# Side-chain swaps in a minibinder against a DUF7681 family protein

The target was a DUF7681 family protein from Deinococcus.

Target sequence: MTHTESGPAPKDAFEYQAPTPEQITQITAVREALKTARDALLEHVPAGRCRALAITKIEECSMWSNKGIVFE

Starting minibinder sequence: SFEEVLEMYLRLADKAADEFTDEELAKMFLAESIAANGGRPLSKEQREEAERAFDILMERVEEIRRRRAAENQ

Predicted starting complex, target first:
Amino acid sequence: MTHTESGPAPKDAFEYQAPTPEQITQITAVREALKTARDALLEHVPAGRCRALAITKIEECSMWSNKGIVFE
Amino acid sequence: SFEEVLEMYLRLADKAADEFTDEELAKMFLAESIAANGGRPLSKEQREEAERAFDILMERVEEIRRRRAAENQ
């Protein structure tokens, strides 16, 4: 922990939104699992609407898991 | 890469506009960007790049929100 770090008033939501190291570890682990699933879809499912929709669901899963981790 | 994170969020911009607040999107986008960076802190240049990408996302999200507000007037 850095000491004496009392932050200034927020100016930009992006600058005050950094996740903790533990959260980053958790997000990275989930991201790796979802990339493995995505790669399997690309390898084994023919290109087309079904594959595109499946990949979209994986991406949605990533968004919700990230929110769950950083706002829990 | 941050471009890949942006492209993913842009594909899901309708859901982003509907389901998440600006603060939530900022935290989620930054977290994904750090994960895309191998879990390592972003350099000053990398953070500026991620911020520019996030700005592009929010422009699309705001456009979607404006369009939907106009449709429901």
């Amino acid at each position: 922990m850095t000491h004496t770090e009392s932050g200034p008033a927020p100016k930009d939501a992006f600058e005050y939104q950094a996740p903790t190291p533990e959260q980053i570890t958790q997000i990275t682990a989930v991201r790796e699992a979802l990339k493995t699933a995505r790669d399997a879809l690309l390898e084994h499912v023919p290109a087309g609407r079904c594959r595109a929709l499946a990949i979209t669901k994986i991406e949605e899963c990533s968004m919700w898991s990230n929110k769950g981790i950083v706002f829990e | 890469s941050f471009e890949e994170v942006l492209e993913m969020y842009l594909r899901l911009a309708d859901k982003a506009a509907d389901e998440f607040t600006d603060e939530e999107l900022a935290k989620m986008f930054l977290a994904e960007s750090i994960a895309a960076n191998g879990g390592r802190p972003l350099s000053k240049e990398q953070r500026e790049e991620a911020e520019r990408a996030f700005d592009i996302l929010m422009e699309r999200v705001e456009e979607i929100r404006r369009r939907r507000a106009a449709e429901n007037q």

All structures and outcomes here were computed predictions, not experimental measurements.

## Round 1: Met28Asp

Met28, in the binder's second helix, lay against target Met63 and Lys67. Predicted binding strength for the Met28Asp variant was far lower than for the starting sequence, which remained the working design.

The variant could not be placed reliably on the target. A short, charged side chain probably suited this nonpolar contact poorly, since burying a carboxylate strips away its water.

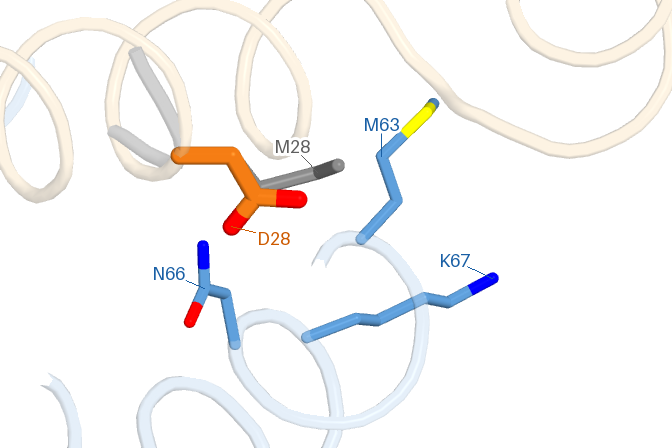
Met28Asp, with the old side chain in gray, the new one in orange, and target Met63, Asn66 and Lys67 in blue. These views use one predicted model apiece and draw its polar contacts as dashes; the text counts only contacts that most of the models share.

## Round 2: Leu12Phe and Phe20Met

Binder Leu12, in the first helix, touched target Glu59, Glu60 and Met63, while Phe20, in the following loop, met target Met63, Trp64 and Lys67. The expected effect of the paired swaps on affinity was detrimental, and both were dropped.

Both new residues retained those partners, and Phe12 added target Thr56. Flexible methionine may have filled the ring's space less well, but neither swap was tested alone.

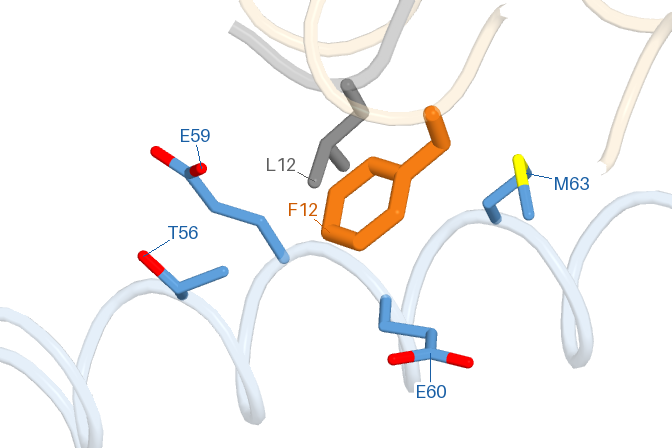
Leu12Phe with target Thr56, Glu59, Glu60 and Met63.

## Round 3: Ala31Gly

Ala31, in the binder's second helix, rested on target Pro19. With Ala31Gly, modelled binding improved over the working design, and the swap was kept.

Glycine only grazed target Pro19, Ile24 and Ile27, but binder Lys27 now reached target Pro19 and binder Ala35 reached target Thr28. Removing the methyl group may have let the helix settle closer.

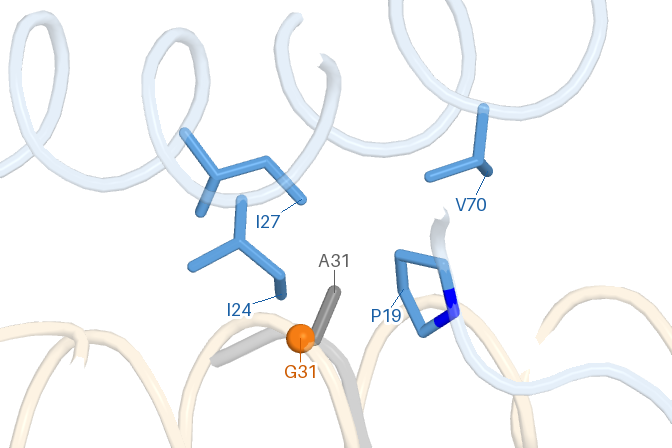
Ala31Gly with target Pro19, Ile24, Ile27 and Val70.

## Round 4: Ala36Glu

Binder Ala36, further along the second helix, scarcely reached target Arg31. The binder carrying Ala36Glu was predicted to underperform the working design and was set aside.

Glu36 lay against Arg31 and formed a salt bridge, so the contacts did not explain the loss. Binder Glu32 had paired with that arginine from the start, and a second acid nearby may have added repulsion.

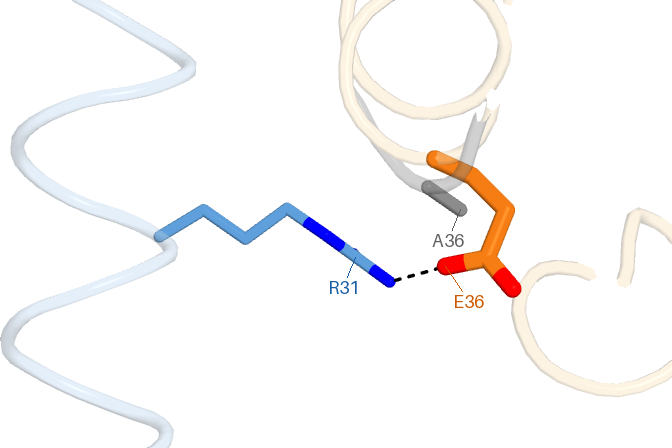
Ala36Glu with target Arg31.

## Round 5: Phe20Ile

The binder's loop residue Phe20 contacted target Met63, Trp64 and Lys67. Relative to the working design, Phe20Ile weakened the computed association, so phenylalanine stayed.

Ile20 held Met63 and Trp64 but lost Lys67. Together with the earlier methionine variant, this suggested that a broad aromatic ring covered the patch better than an aliphatic chain.

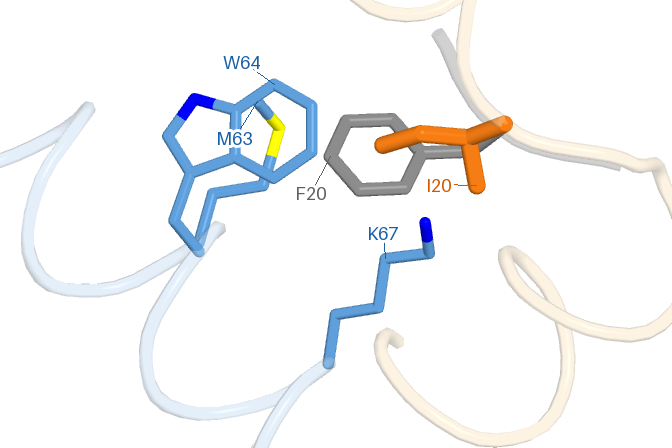
Phe20Ile with target Met63, Trp64 and Lys67.

## Round 6: Ala35Phe

Ala35, in the binder's second helix, sat against target Ile27 and Thr28. Modelled binding strength for Ala35Phe fell far below that of the working design, and the swap was discarded.

No dependable bound arrangement emerged. The ring was probably too large for a spot where the binder and target helices ran close together.

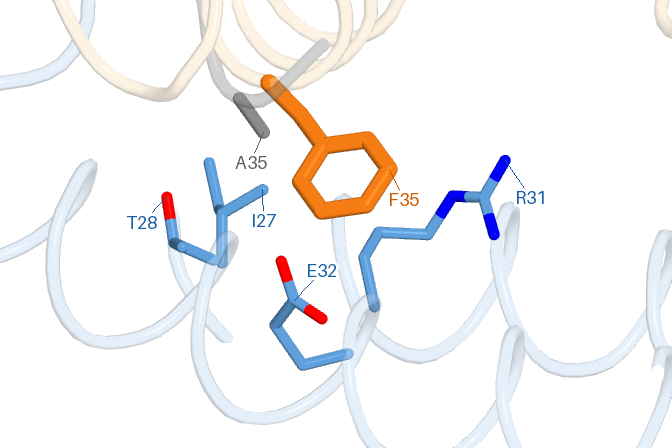
Ala35Phe with target Ile27, Thr28, Arg31 and Glu32.

## Round 7: Glu24Asp and Phe29Leu

In the binder's second helix, Glu24 formed a salt bridge with target Lys67 and touched target Phe71, while Phe29 leaned on target Phe14. The predicted effect of the two swaps on affinity was strongly detrimental, and neither was kept.

Asp24 preserved the glutamate's contacts, whereas Leu29 hardly reached Phe14. Lost aromatic packing seemed the likelier cause, though the pairing left each swap's share unknown.

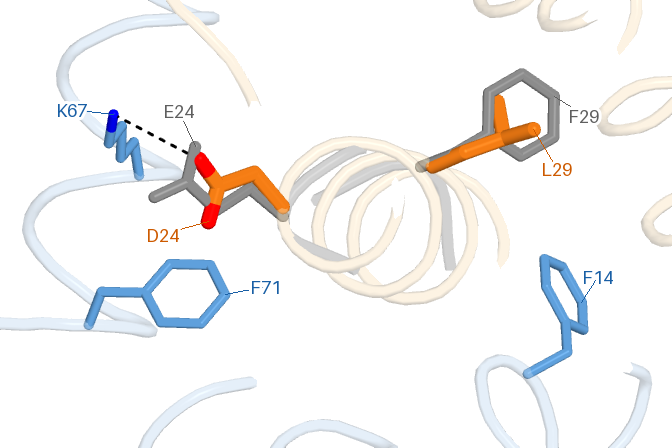
Glu24Asp and Phe29Leu with target Phe14, Lys67 and Phe71.

## Round 8: Arg11Tyr

Arg11, in the binder's first helix, made a salt bridge with target Glu59. With Arg11Tyr, computed binding deteriorated relative to the working design, so arginine stayed.

Tyr11 lay against target Thr56 and hydrogen-bonded to it, and binder Glu4 gained a salt bridge with target Arg31. These gains apparently did not replace the positive charge opposite Glu59.

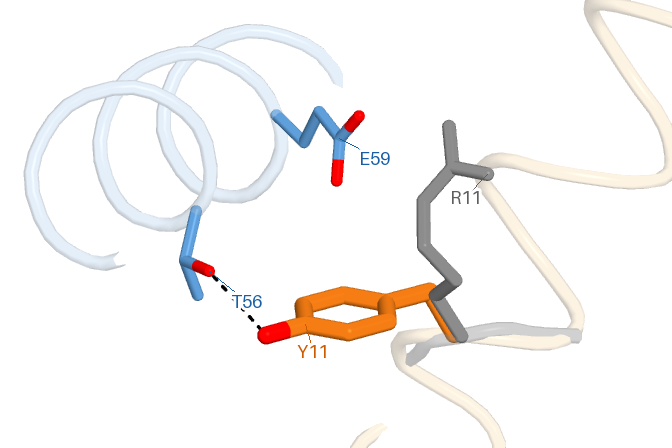
Arg11Tyr with target Thr56 and Glu59.

## Round 9: Met8Lys

Binder Met8, in the first helix, rested against target Glu59. The binder carrying Met8Lys roughly matched the working design in predicted binding and was not adopted.

Lys8 kept that contact and hydrogen-bonded to target Ser62, but sat near the like charge of target Arg31. Binder Glu4 again paired with Arg31. The added attraction and repulsion may have cancelled.

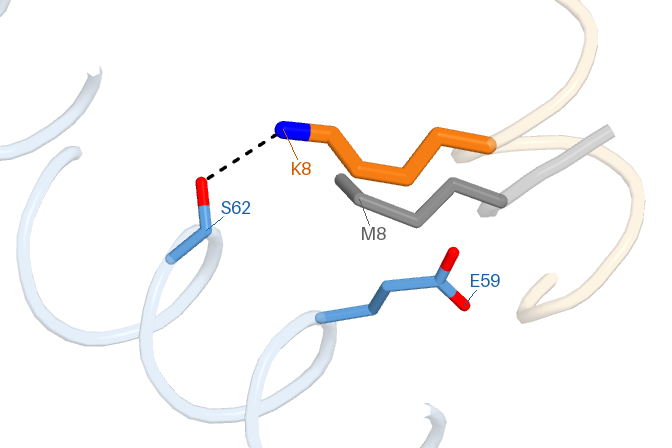
Met8Lys with target Glu59 and Ser62.

## Round 10: Ala35Gln

This round returned to binder Ala35, whose methyl group met target Ile27 and Thr28. Relative to the working design, Ala35Gln greatly weakened the modelled association, and alanine was retained.

Gln35 touched both residues and added a hydrogen bond to target Arg31. Since polar glutamine and nonpolar phenylalanine both fared badly, size was the likely problem, and one the extra contacts could not offset.

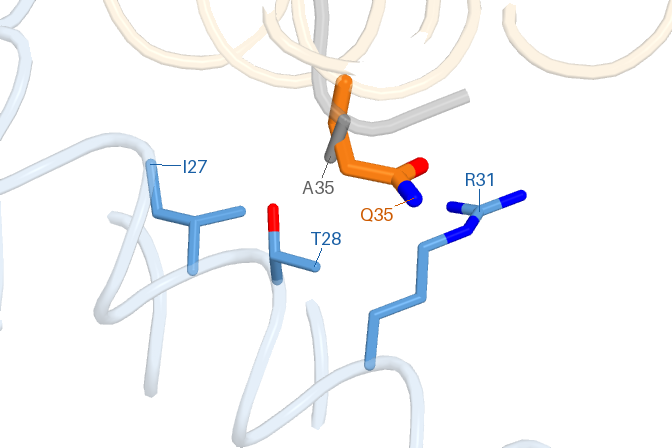
Ala35Gln with target Ile27, Thr28 and Arg31.

## Round 11: Arg11Lys

Binder Arg11, the first-helix partner of target Glu59, was next swapped for lysine. Essentially no effect on affinity was predicted, and the working design kept arginine.

Lys11 preserved the salt bridge and hydrogen-bonded to target Thr56, while binder Leu30 lost target Pro19. Set beside the tyrosine result, this suggested that positive charge mattered more than the group supplying it.

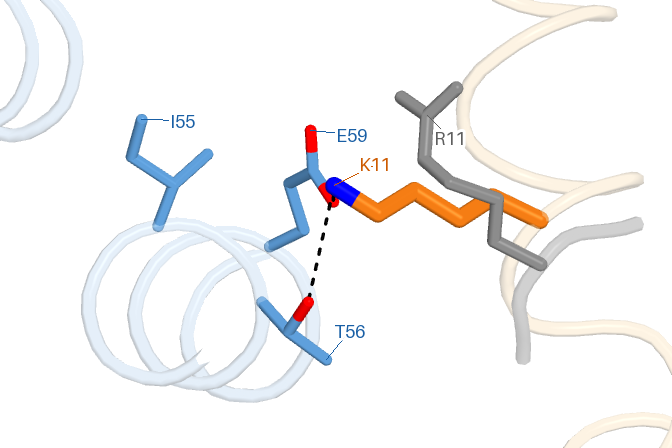
Arg11Lys with target Ile55, Thr56 and Glu59.

## Round 12: Lys15Phe

Lys15, in the binder's first helix, lay alongside target Glu60. With Lys15Phe, predicted binding improved, and the swap joined Ala31Gly in the working design.

Phe15 kept Glu60 and extended to target Met63 and Trp64, while binder Phe54 picked up target Pro10. The ring probably shielded more of the nonpolar patch already touched by binder Leu12 and Phe20.

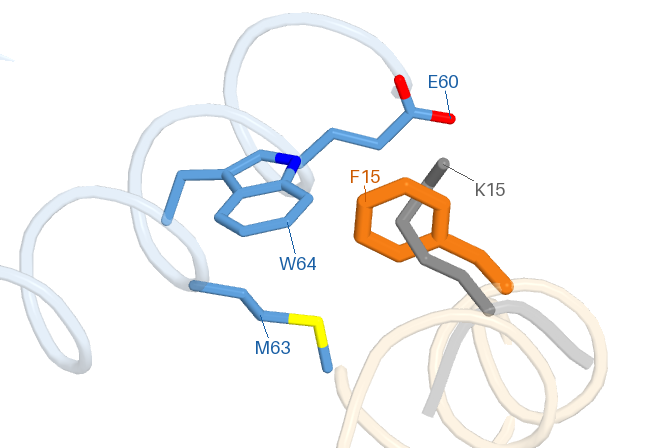
Lys15Phe with target Glu60, Met63 and Trp64.

## Round 13: Glu19Met

Glu19, at the end of the binder's first helix, touched target Trp64. The binder carrying Glu19Met was computed to bind about as well as the working design and was not carried forward.

Met19 also touched Trp64, and binder Phe54 lost target Pro10. A more hydrophobic side chain seemed to add little here, perhaps because the position remained partly exposed to water.

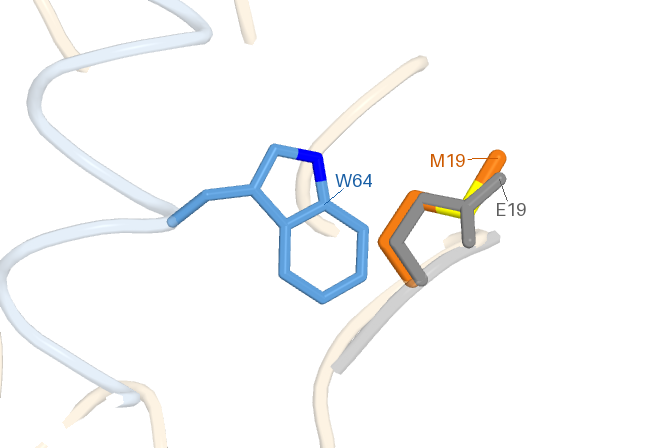
Glu19Met with target Trp64.

## Round 14: Ala26Leu and Arg47Leu

Binder Ala26, in the second helix, touched target Ala13. Binder Arg47, in the third, lay against target Phe14 and hydrogen-bonded to its backbone. Relative to the working design, the two leucine swaps strengthened the predicted association, and both were kept.

Leu26 met target Phe14 and Gln17, and Leu47 met target Glu15. The backbone hydrogen bond disappeared, as did contacts with target Pro10 and Pro19. New nonpolar packing around Phe14 may have outweighed these losses, but neither swap could be credited alone.

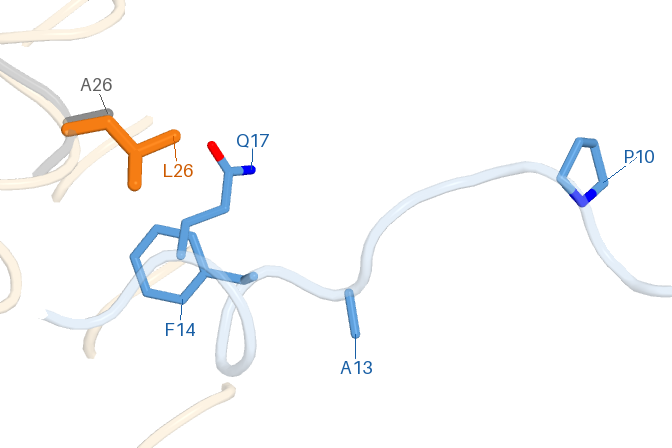
Ala26Leu with target Pro10, Ala13, Phe14 and Gln17.

## Round 15: Glu19Leu

Binder Glu19 still sat beside target Trp64 at the tip of the first helix. Computed binding strength for Glu19Leu was about level with the working design, so glutamate stayed.

Leu19 only brushed target Trp64 and Lys67. Similar results for glutamate, methionine and leucine implied that this position contributed little.

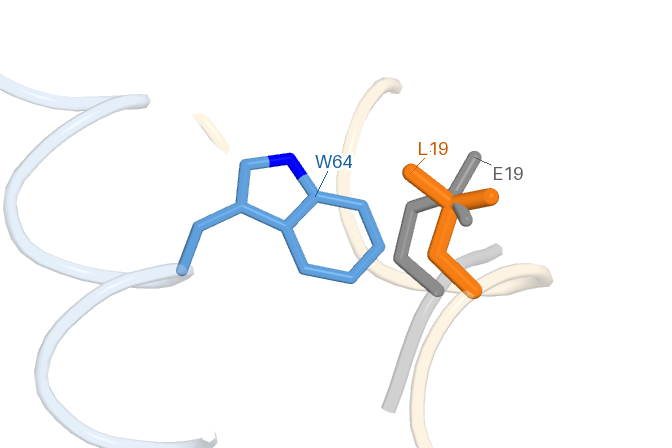
Glu19Leu with target Trp64.

## Round 16: Glu32Tyr

Glu32, in the binder's second helix, formed a salt bridge with target Arg31 and hydrogen bonds with target Ser62 and Asn66. The expected effect of Glu32Tyr on affinity was severely detrimental, and the swap was dropped.

Tyr32 kept a hydrogen bond to Ser62 but merely rested against Asn66, and the salt bridge vanished. A bulky, neutral phenol probably could not serve the polar cluster as the carboxylate had.

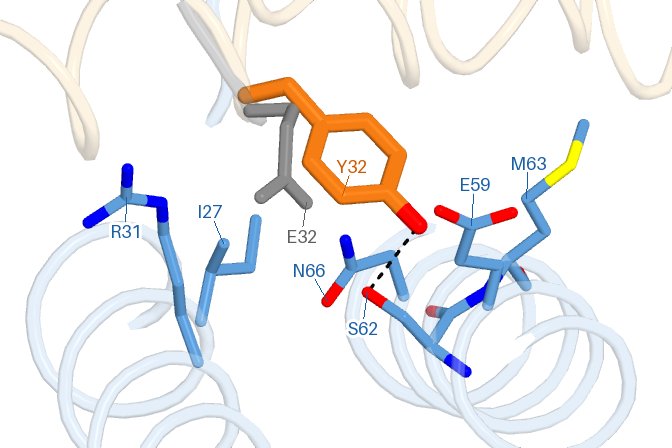
Glu32Tyr with target residues including Arg31, Ser62 and Asn66.

## Round 17: Tyr9Phe

Tyr9, in the binder's first helix, lay against target Met63. With Tyr9Phe, modelled binding deteriorated sharply relative to the working design, so tyrosine stayed.

Phe9 still touched Met63, but binder Glu32 lost its hydrogen bond to target Ser62. The tyrosine hydroxyl may have helped organize that polar cluster, although the ring's own contacts did not explain so large a loss.

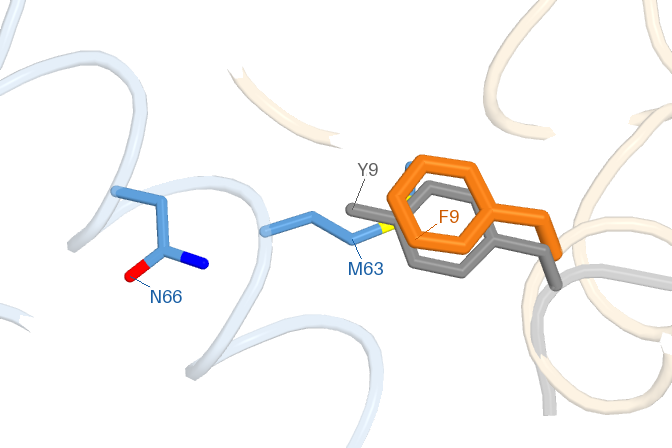
Tyr9Phe with target Met63 and Asn66.

## Round 18: Ala36Glu

Ala36Glu was tried on the updated working design, where the binder's second-helix alanine still only skimmed target Arg31. The variant was predicted to underperform the working design and was not kept.

Glu36 again formed a salt bridge with Arg31, and binder Lys27 gained contact with target Gln17. The repeated loss suggested that this bridge did not repay the cost of placing another acid near binder Glu32.

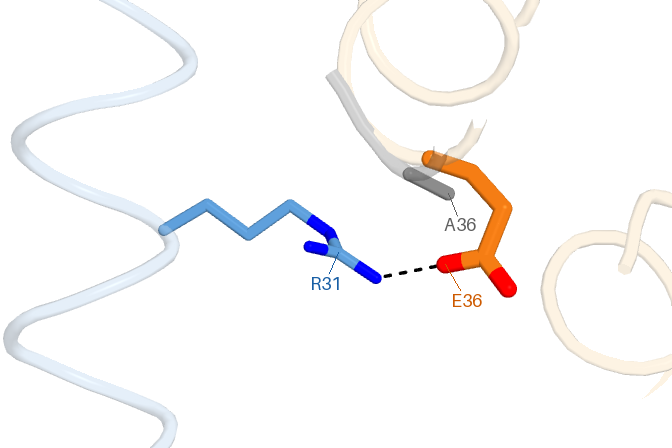
Ala36Glu with target Arg31.

## The final design: Lys15Phe, Ala26Leu, Ala31Gly and Arg47Leu

The best design overall was the working design from round 14. It was predicted to bind far better than the starting sequence, and its interface was modelled with confidence.

Final sequence: SFEEVLEMYLRLADFAADEFTDEELLKMFLGESIAANGGRPLSKEQLEEAERAFDILMERVEEIRRRRAAENQ

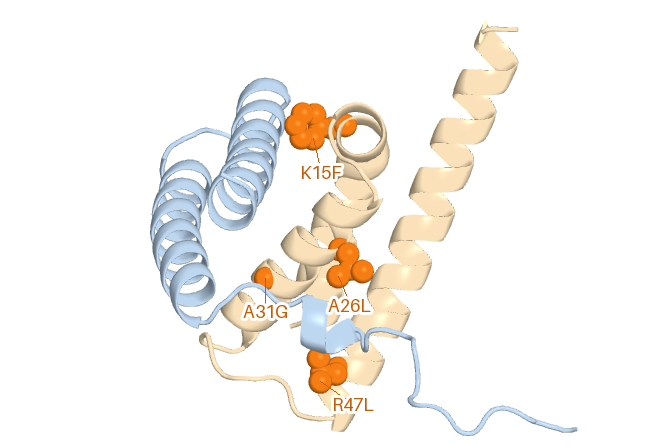
The whole final complex, with the target in pale blue, the binder in pale orange, and the side chains that differ from the start as orange spheres.

## What this target wants from a binder

The predictions favored hydrophobic cover over two target patches. Around target Met63 and Trp64, that meant phenylalanines at binder positions 15 and 20, together with Met28 and Leu12. Around target Phe14, the favored binder carried leucines at 26 and 47 and kept Phe29, all three tested only in paired swaps.

The favored polar residues were binder Glu32 facing target Arg31, Ser62 and Asn66, binder Tyr9 with its hydroxyl intact, and arginine or lysine at binder position 11 opposite target Glu59. Binder Glu24 kept its bridge to target Lys67 but was never varied alone. Small residues did best along part of the binder's second helix, with glycine at 31 and alanine at 35, while positions 8 and 19 tolerated the swaps tried.

The predictions argued against bulk at binder position 35, aspartate at 28, glutamate at 36, and losing the charge at 11 or 32. An added salt bridge or hydrogen bond was not in itself a sign of better predicted binding.